The target was the serine/threonine-protein kinase RsbW from Desulfoluna, possibly represented here by a single domain.

Target sequence: MTHFAVTKKNDGLEINMQASLALVDRAVDEVTVFCRERGISRSLFAIVITMREGLTNAVRHGASLSPDSPVRFSIFLTDDTIHMEFEDKGPGFDWQTMIDTQAASDSEGGRGIEIMRKYCHNMAYSKRGCRLHLSIRISGEDLD

The site was mostly helical, with hydrophobic side chains among acidic and basic ones. The binder was a 73-residue minibinder that met it chiefly through helix 3.

Starting design: MSAREREWLADPQGNYDELRRRWRALAATGVLSQEYWRVFEEILRLLLFFQSLPGEPEELKAQLAALKEEIEQ

All structures and effects on binding were computed, and none was measured. Each trial made one substitution in the incumbent, the best design up to that point, and was judged against it.

Trial 1, E41D, was a predicted loss for binding. Binder E41, in helix 3, had formed a salt bridge with target R52 while lying near the like-charged target E53. The variant could not be placed reliably on the target. Aspartate keeps the charge but is one methylene shorter, so reach probably mattered.

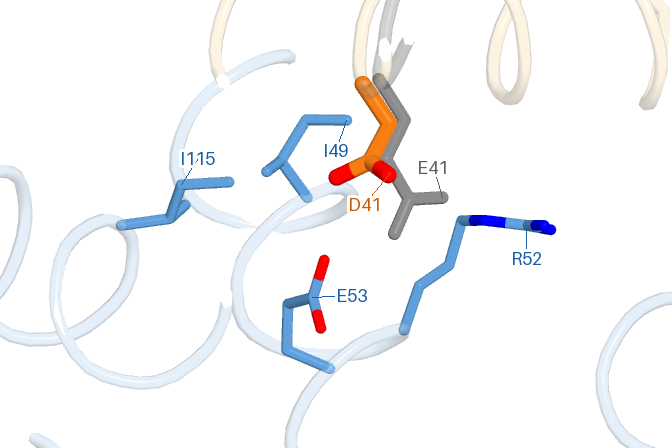
E41D, with the old side chain in gray, the new one in orange, and target I49, R52, E53 and I115 in blue. Only one of the repeated predictions is pictured each time, with dashes for its possible hydrogen bonds; the text counts only contacts that most of the models share.

In trial 2, predicted affinity after L44F was reduced. Binder L44, in helix 3, had nestled against target I49, I115 and Y119, and with phenylalanine the binding mode became uncertain. Both side chains are hydrophobic, which suggested that the rigid ring was the wrong size or shape for this space.

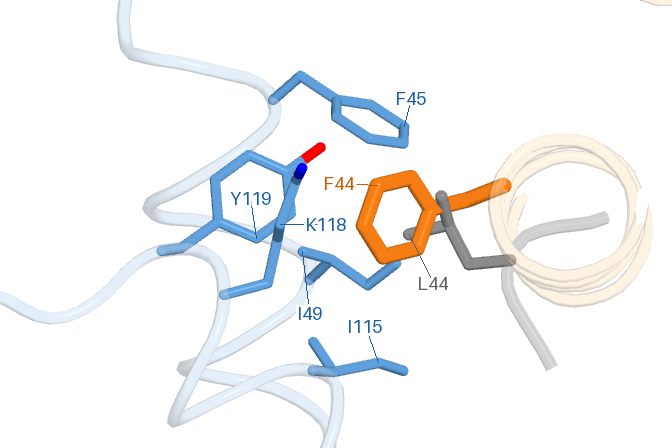
Binder L44F among target F45, I49, I115, K118 and Y119.

Trial 3 applied S52D and yielded what was modelled as a looser binder. Binder S52, in helix 3, had only grazed target R111. An aspartate might have paired with that arginine, but no dependable complex emerged. Repulsion from target E114 was one possibility, though the slight original contact did not explain the loss.

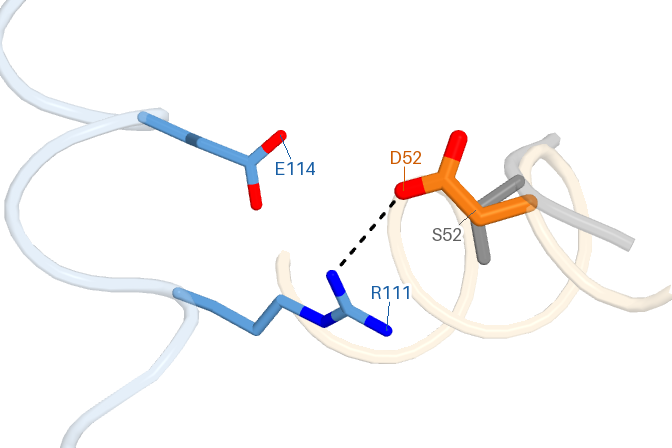
S52D beside target R111 and E114.

In trial 4, R45L was a step backward from the incumbent in computed binding. Binder R45, in helix 3, had made a salt bridge with target E53 and a hydrogen bond to the backbone of target E108. Leucine can make neither, which probably explained why the variant found no well-defined position.

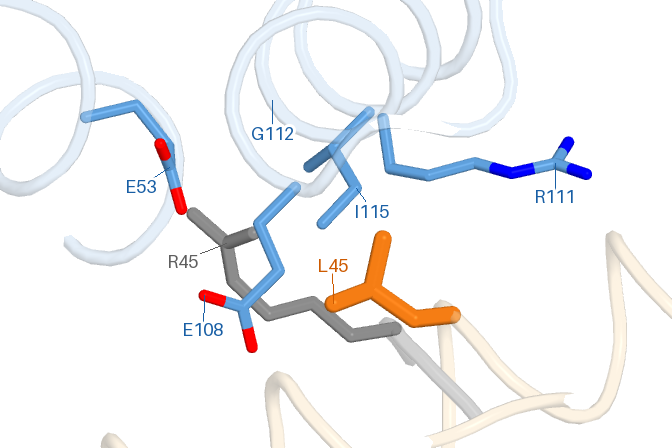
R45L with target E53, E108, R111, G112 and I115.

In trial 5, modelled engagement of the target by the E41Q variant waned, and its placement was uncertain. Glutamine has about the reach of glutamate but lacks the charge for a salt bridge with target R52. Together with E41D, this implied that binder position 41 needed both length and negative charge. The starting design remained the incumbent.

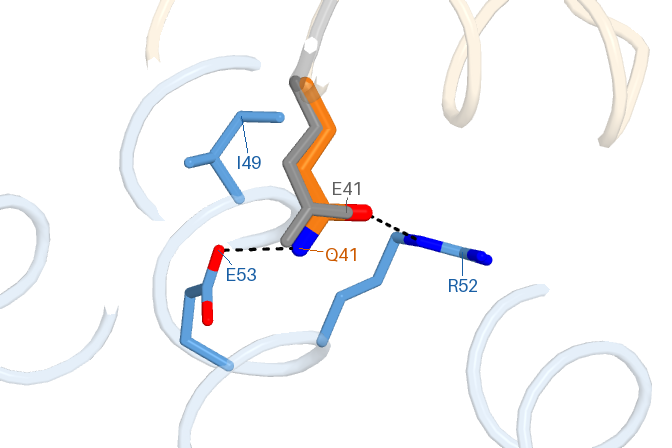
E41Q near target I49, R52 and E53.

In trial 6, the Q34P variant's affinity improved over the incumbent in silico. Binder Q34, early in helix 3, had rested against target D25 and hydrogen-bonded to target D29 and R52. Proline kept only the D25 contact, while binder R45 gained a salt bridge with target E108. Proline often suits the first turn of a helix, so a stiffer backbone may have outweighed the lost hydrogen bonds. Q34P was carried forward.

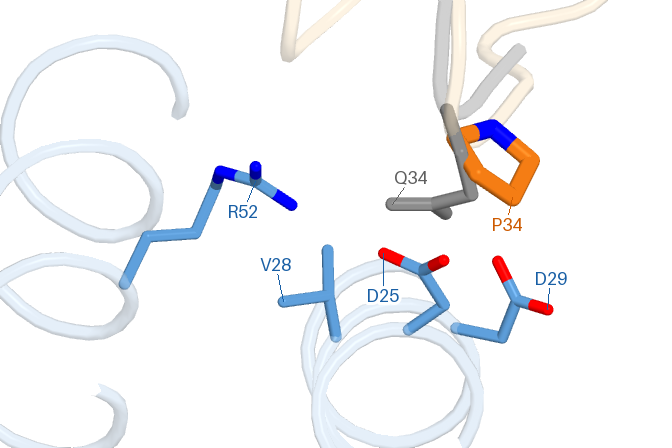
Q34P with target D25, V28, D29 and R52.

Trial 7, L32V, was a computed loss for binding. Binder L32, in a loop, had lain against target R36, which the shorter valine scarcely reached. Elsewhere, binder S2 lost a hydrogen bond to target E108, and binder R45 gained contact with target R111. Leucine's extra length seemed useful here, and it stayed.

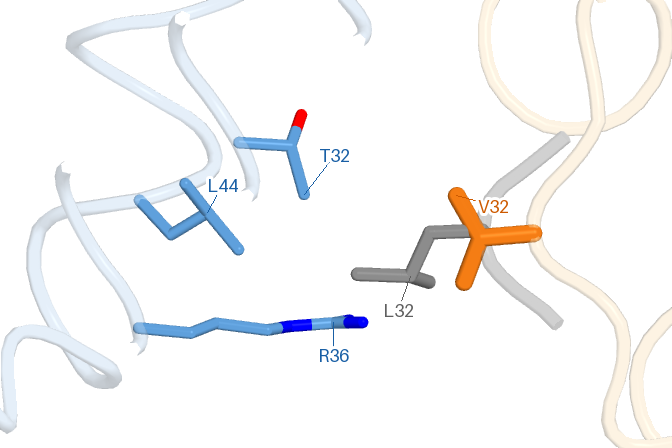
L32V near target T32, R36 and L44.

In trial 8, expected affinity after E5N was sharply reduced. Binder E5, in helix 1, had formed a salt bridge with target R111. Asparagine is shorter and neutral, and the variant had no trustworthy bound arrangement. The size of the loss suggested that this ion pair was an important anchor outside helix 3.

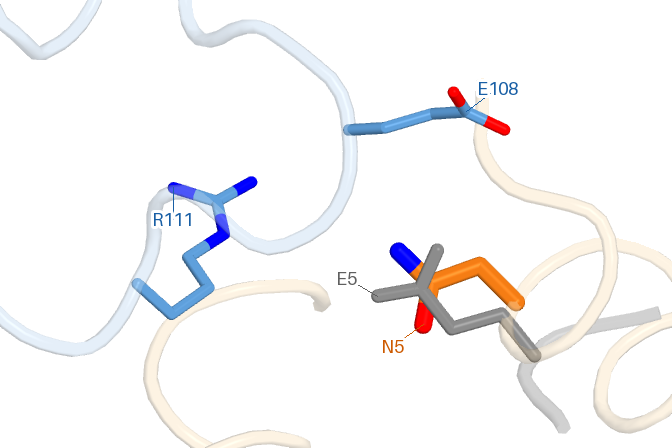
E5N beside target E108 and R111.

Trial 9 applied W37D and yielded a far looser binder in the prediction. Binder W37, in helix 3, had pressed against target F45, V48 and R52. The variant could not be positioned with confidence. Aspartate probably removed a broad packing surface and also set a charge against a largely nonpolar patch.

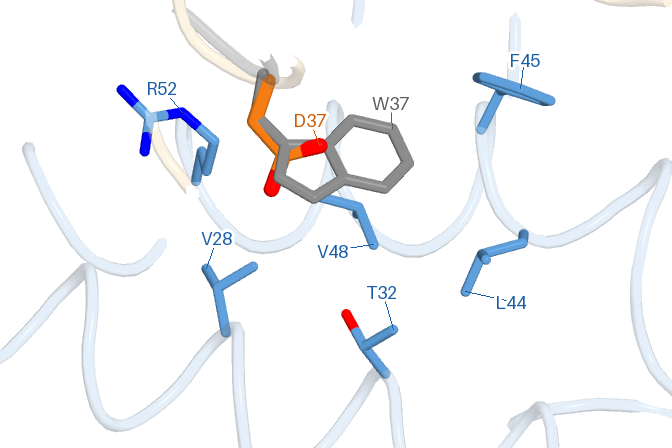
W37D laid onto the earlier design's pose, with target V28, T32, L44, F45, V48 and R52.

In trial 10, K68A was neither a gain nor a loss in predicted binding. Binder K68, in helix 4, had merely brushed target Y119, and alanine made no lasting contact. Binder R45 and E72 gained packing with target R111 and Y119, respectively, while binder S2 and R45 lost polar links to target E108. The lysine apparently contributed little, and the incumbent was retained.

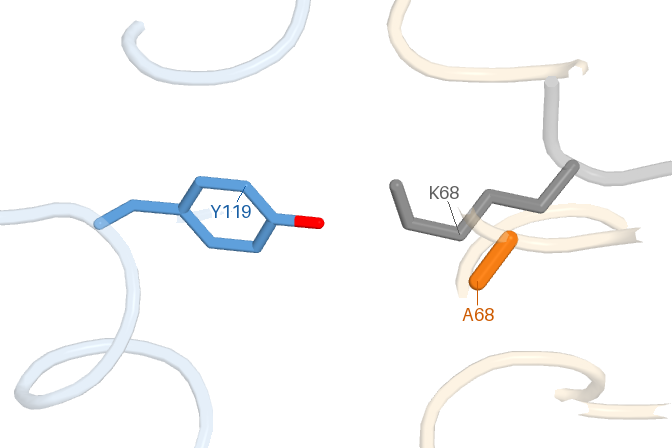
K68A next to target Y119.

In trial 11, computed engagement by the F40G variant intensified. Binder F40, in helix 3, had leaned on target F45 and I49, whereas glycine only skimmed F45. Binder L44 traded target I49 for K118, binder R45 gained packing with target I115, and binder S52 hydrogen-bonded to target R111. Binder Y36 lost target F45, and binder R45 lost its bridge to target E108.

Removing the ring may have let the helix settle differently, although glycine usually destabilizes helices and the contacts did not fully explain the gain. F40G joined Q34P in the incumbent.

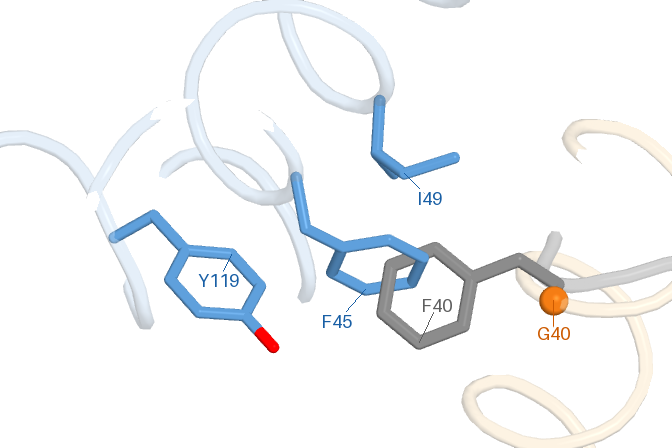
F40G with target F45, I49 and Y119.

In trial 12, the R4K variant's affinity was on par with the incumbent in silico. Binder R4, in helix 1, had lain against target E108 and formed a salt bridge with it, while lysine held no persistent contact. That pairing appeared dispensable, perhaps because water competes well for exposed charges. R4K was not adopted.

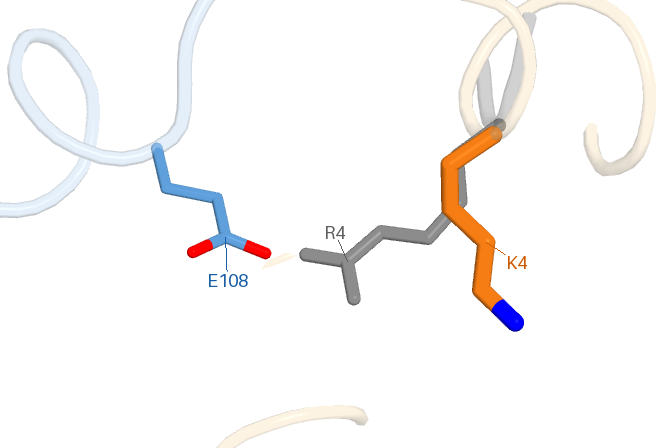
R4K beside target E108.

Trial 13, L48K, was a large predicted loss for binding. Binder L48, in helix 3, had sat against target E114. Lysine offered a complementary charge, yet the variant had no convincing bound position. With target R111, I115 and K118 nearby, the likely costs were charge repulsion and lost nonpolar packing.

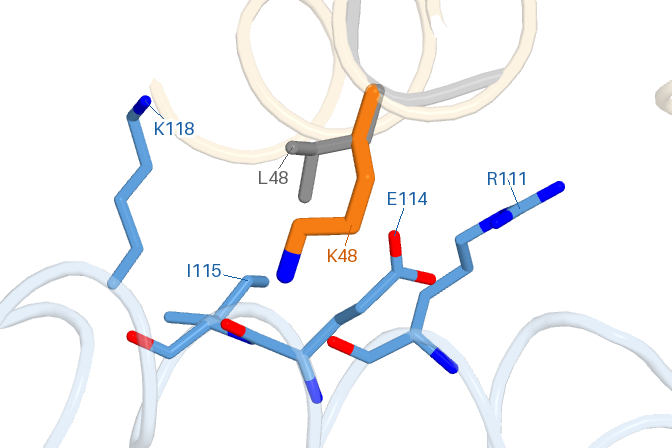
L48K laid onto the earlier design's pose, with target R111, E114, I115 and K118.

In trial 14, modelled affinity after L47F improved. Binder L47, in helix 3, had made no consistent target contact, and phenylalanine just reached target K118. Binder E72 gained packing with target Y119, binder L44 lost its contact with target K118, and binder R38 no longer sat near the like-charged target R52. Given how light the ring's own contact was, the benefit may have been indirect. L47F was kept.

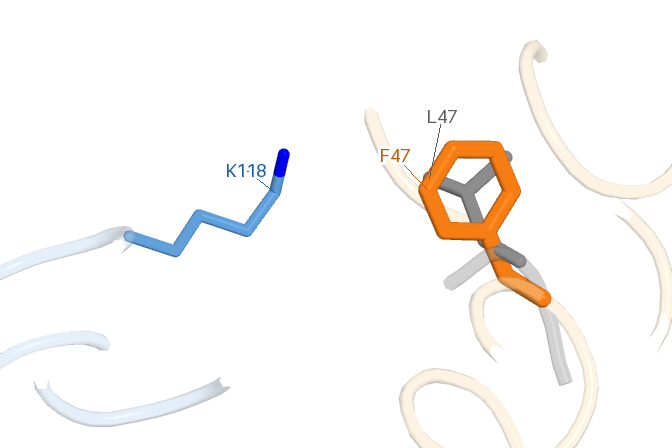
L47F next to target K118.

Trial 15 applied I71P and yielded what was expected to be a much looser binder. Binder I71, in helix 4, had rested on target F45, and with proline the complex was poorly defined. Proline lacks the backbone amide hydrogen needed within a helix, so it probably distorted helix 4 as well as removing a hydrophobic contact.

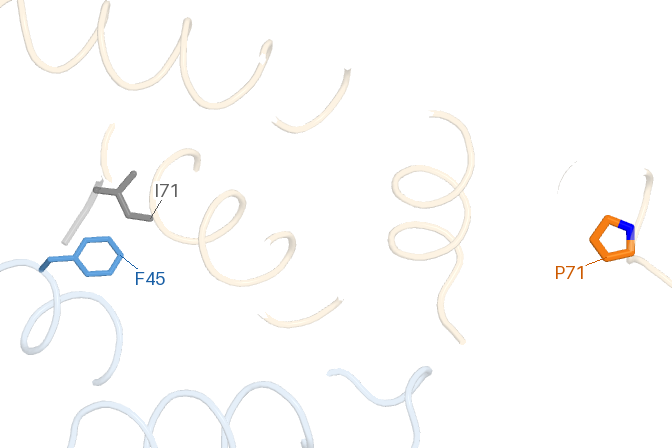
I71P laid onto the earlier design's pose, with target F45.

In trial 16, K68M was an improvement over the incumbent in predicted binding. By this stage, binder K68 lay against target K118, putting positive charges together. Methionine instead met target F45. Binder E72 gained a salt bridge with target K118 and binder L44 regained contact with it, while binder W37 and E72 lost packing with target V28 and F45, respectively.

Alanine had also removed the charge, without benefit, so methionine's nonpolar reach probably helped, although alanine had been tried in an earlier incumbent. K68M was kept.

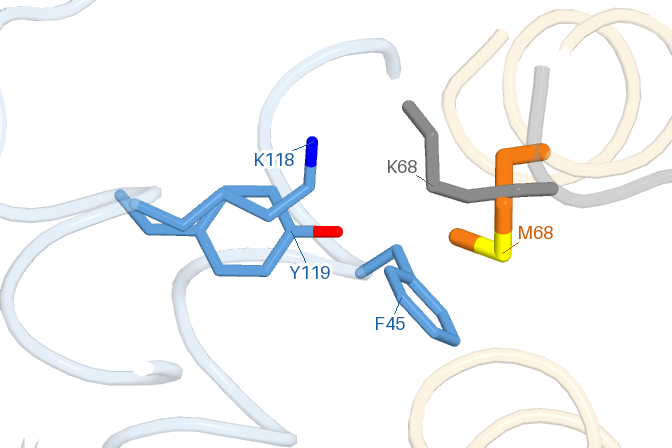
K68M with target F45, K118 and Y119.

The best design overall carried Q34P, F40G, L47F and K68M. Its predicted binding was far better than that of the start, and its interface was modelled with confidence.

Final design: MSAREREWLADPQGNYDELRRRWRALAATGVLSPEYWRVGEEILRLFLFFQSLPGEPEELKAQLAALMEEIEQ

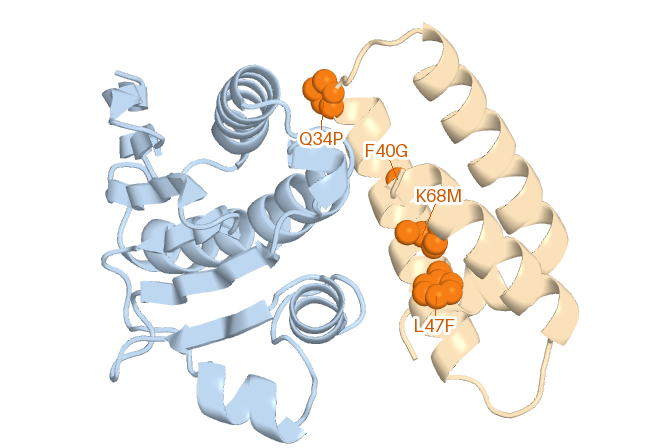
The final complex, with the target in pale blue, the binder in pale orange, and side chains that differ from the start as orange spheres.

For this target, the predictions favored a hydrophobic binder face supported by salt bridges. Binder W37 supplied a large aromatic surface for target L44, F45 and V48, while binder M68 and I71 added nonpolar contact with target F45. Leucine suited binder position 44 against target I115, K118 and Y119, position 48 against target E114, and position 32 against target R36. The favored charges were on long side chains: binder E5 for target R111, binder E41 for target R52, and binder R45 for target E53. Binder R38 and E72 also bridged to target D25 and K118, respectively, but were never varied.

Around these contacts, the predictions preferred proline at binder position 34, glycine at 40 and phenylalanine at 47, each in the background where it was tried. They disfavored shortening or neutralizing the binder's salt-bridging residues at 5, 41 and 45, as well as aspartate at 37 or 52, lysine at 48, phenylalanine at 44, valine at 32 and proline at 71.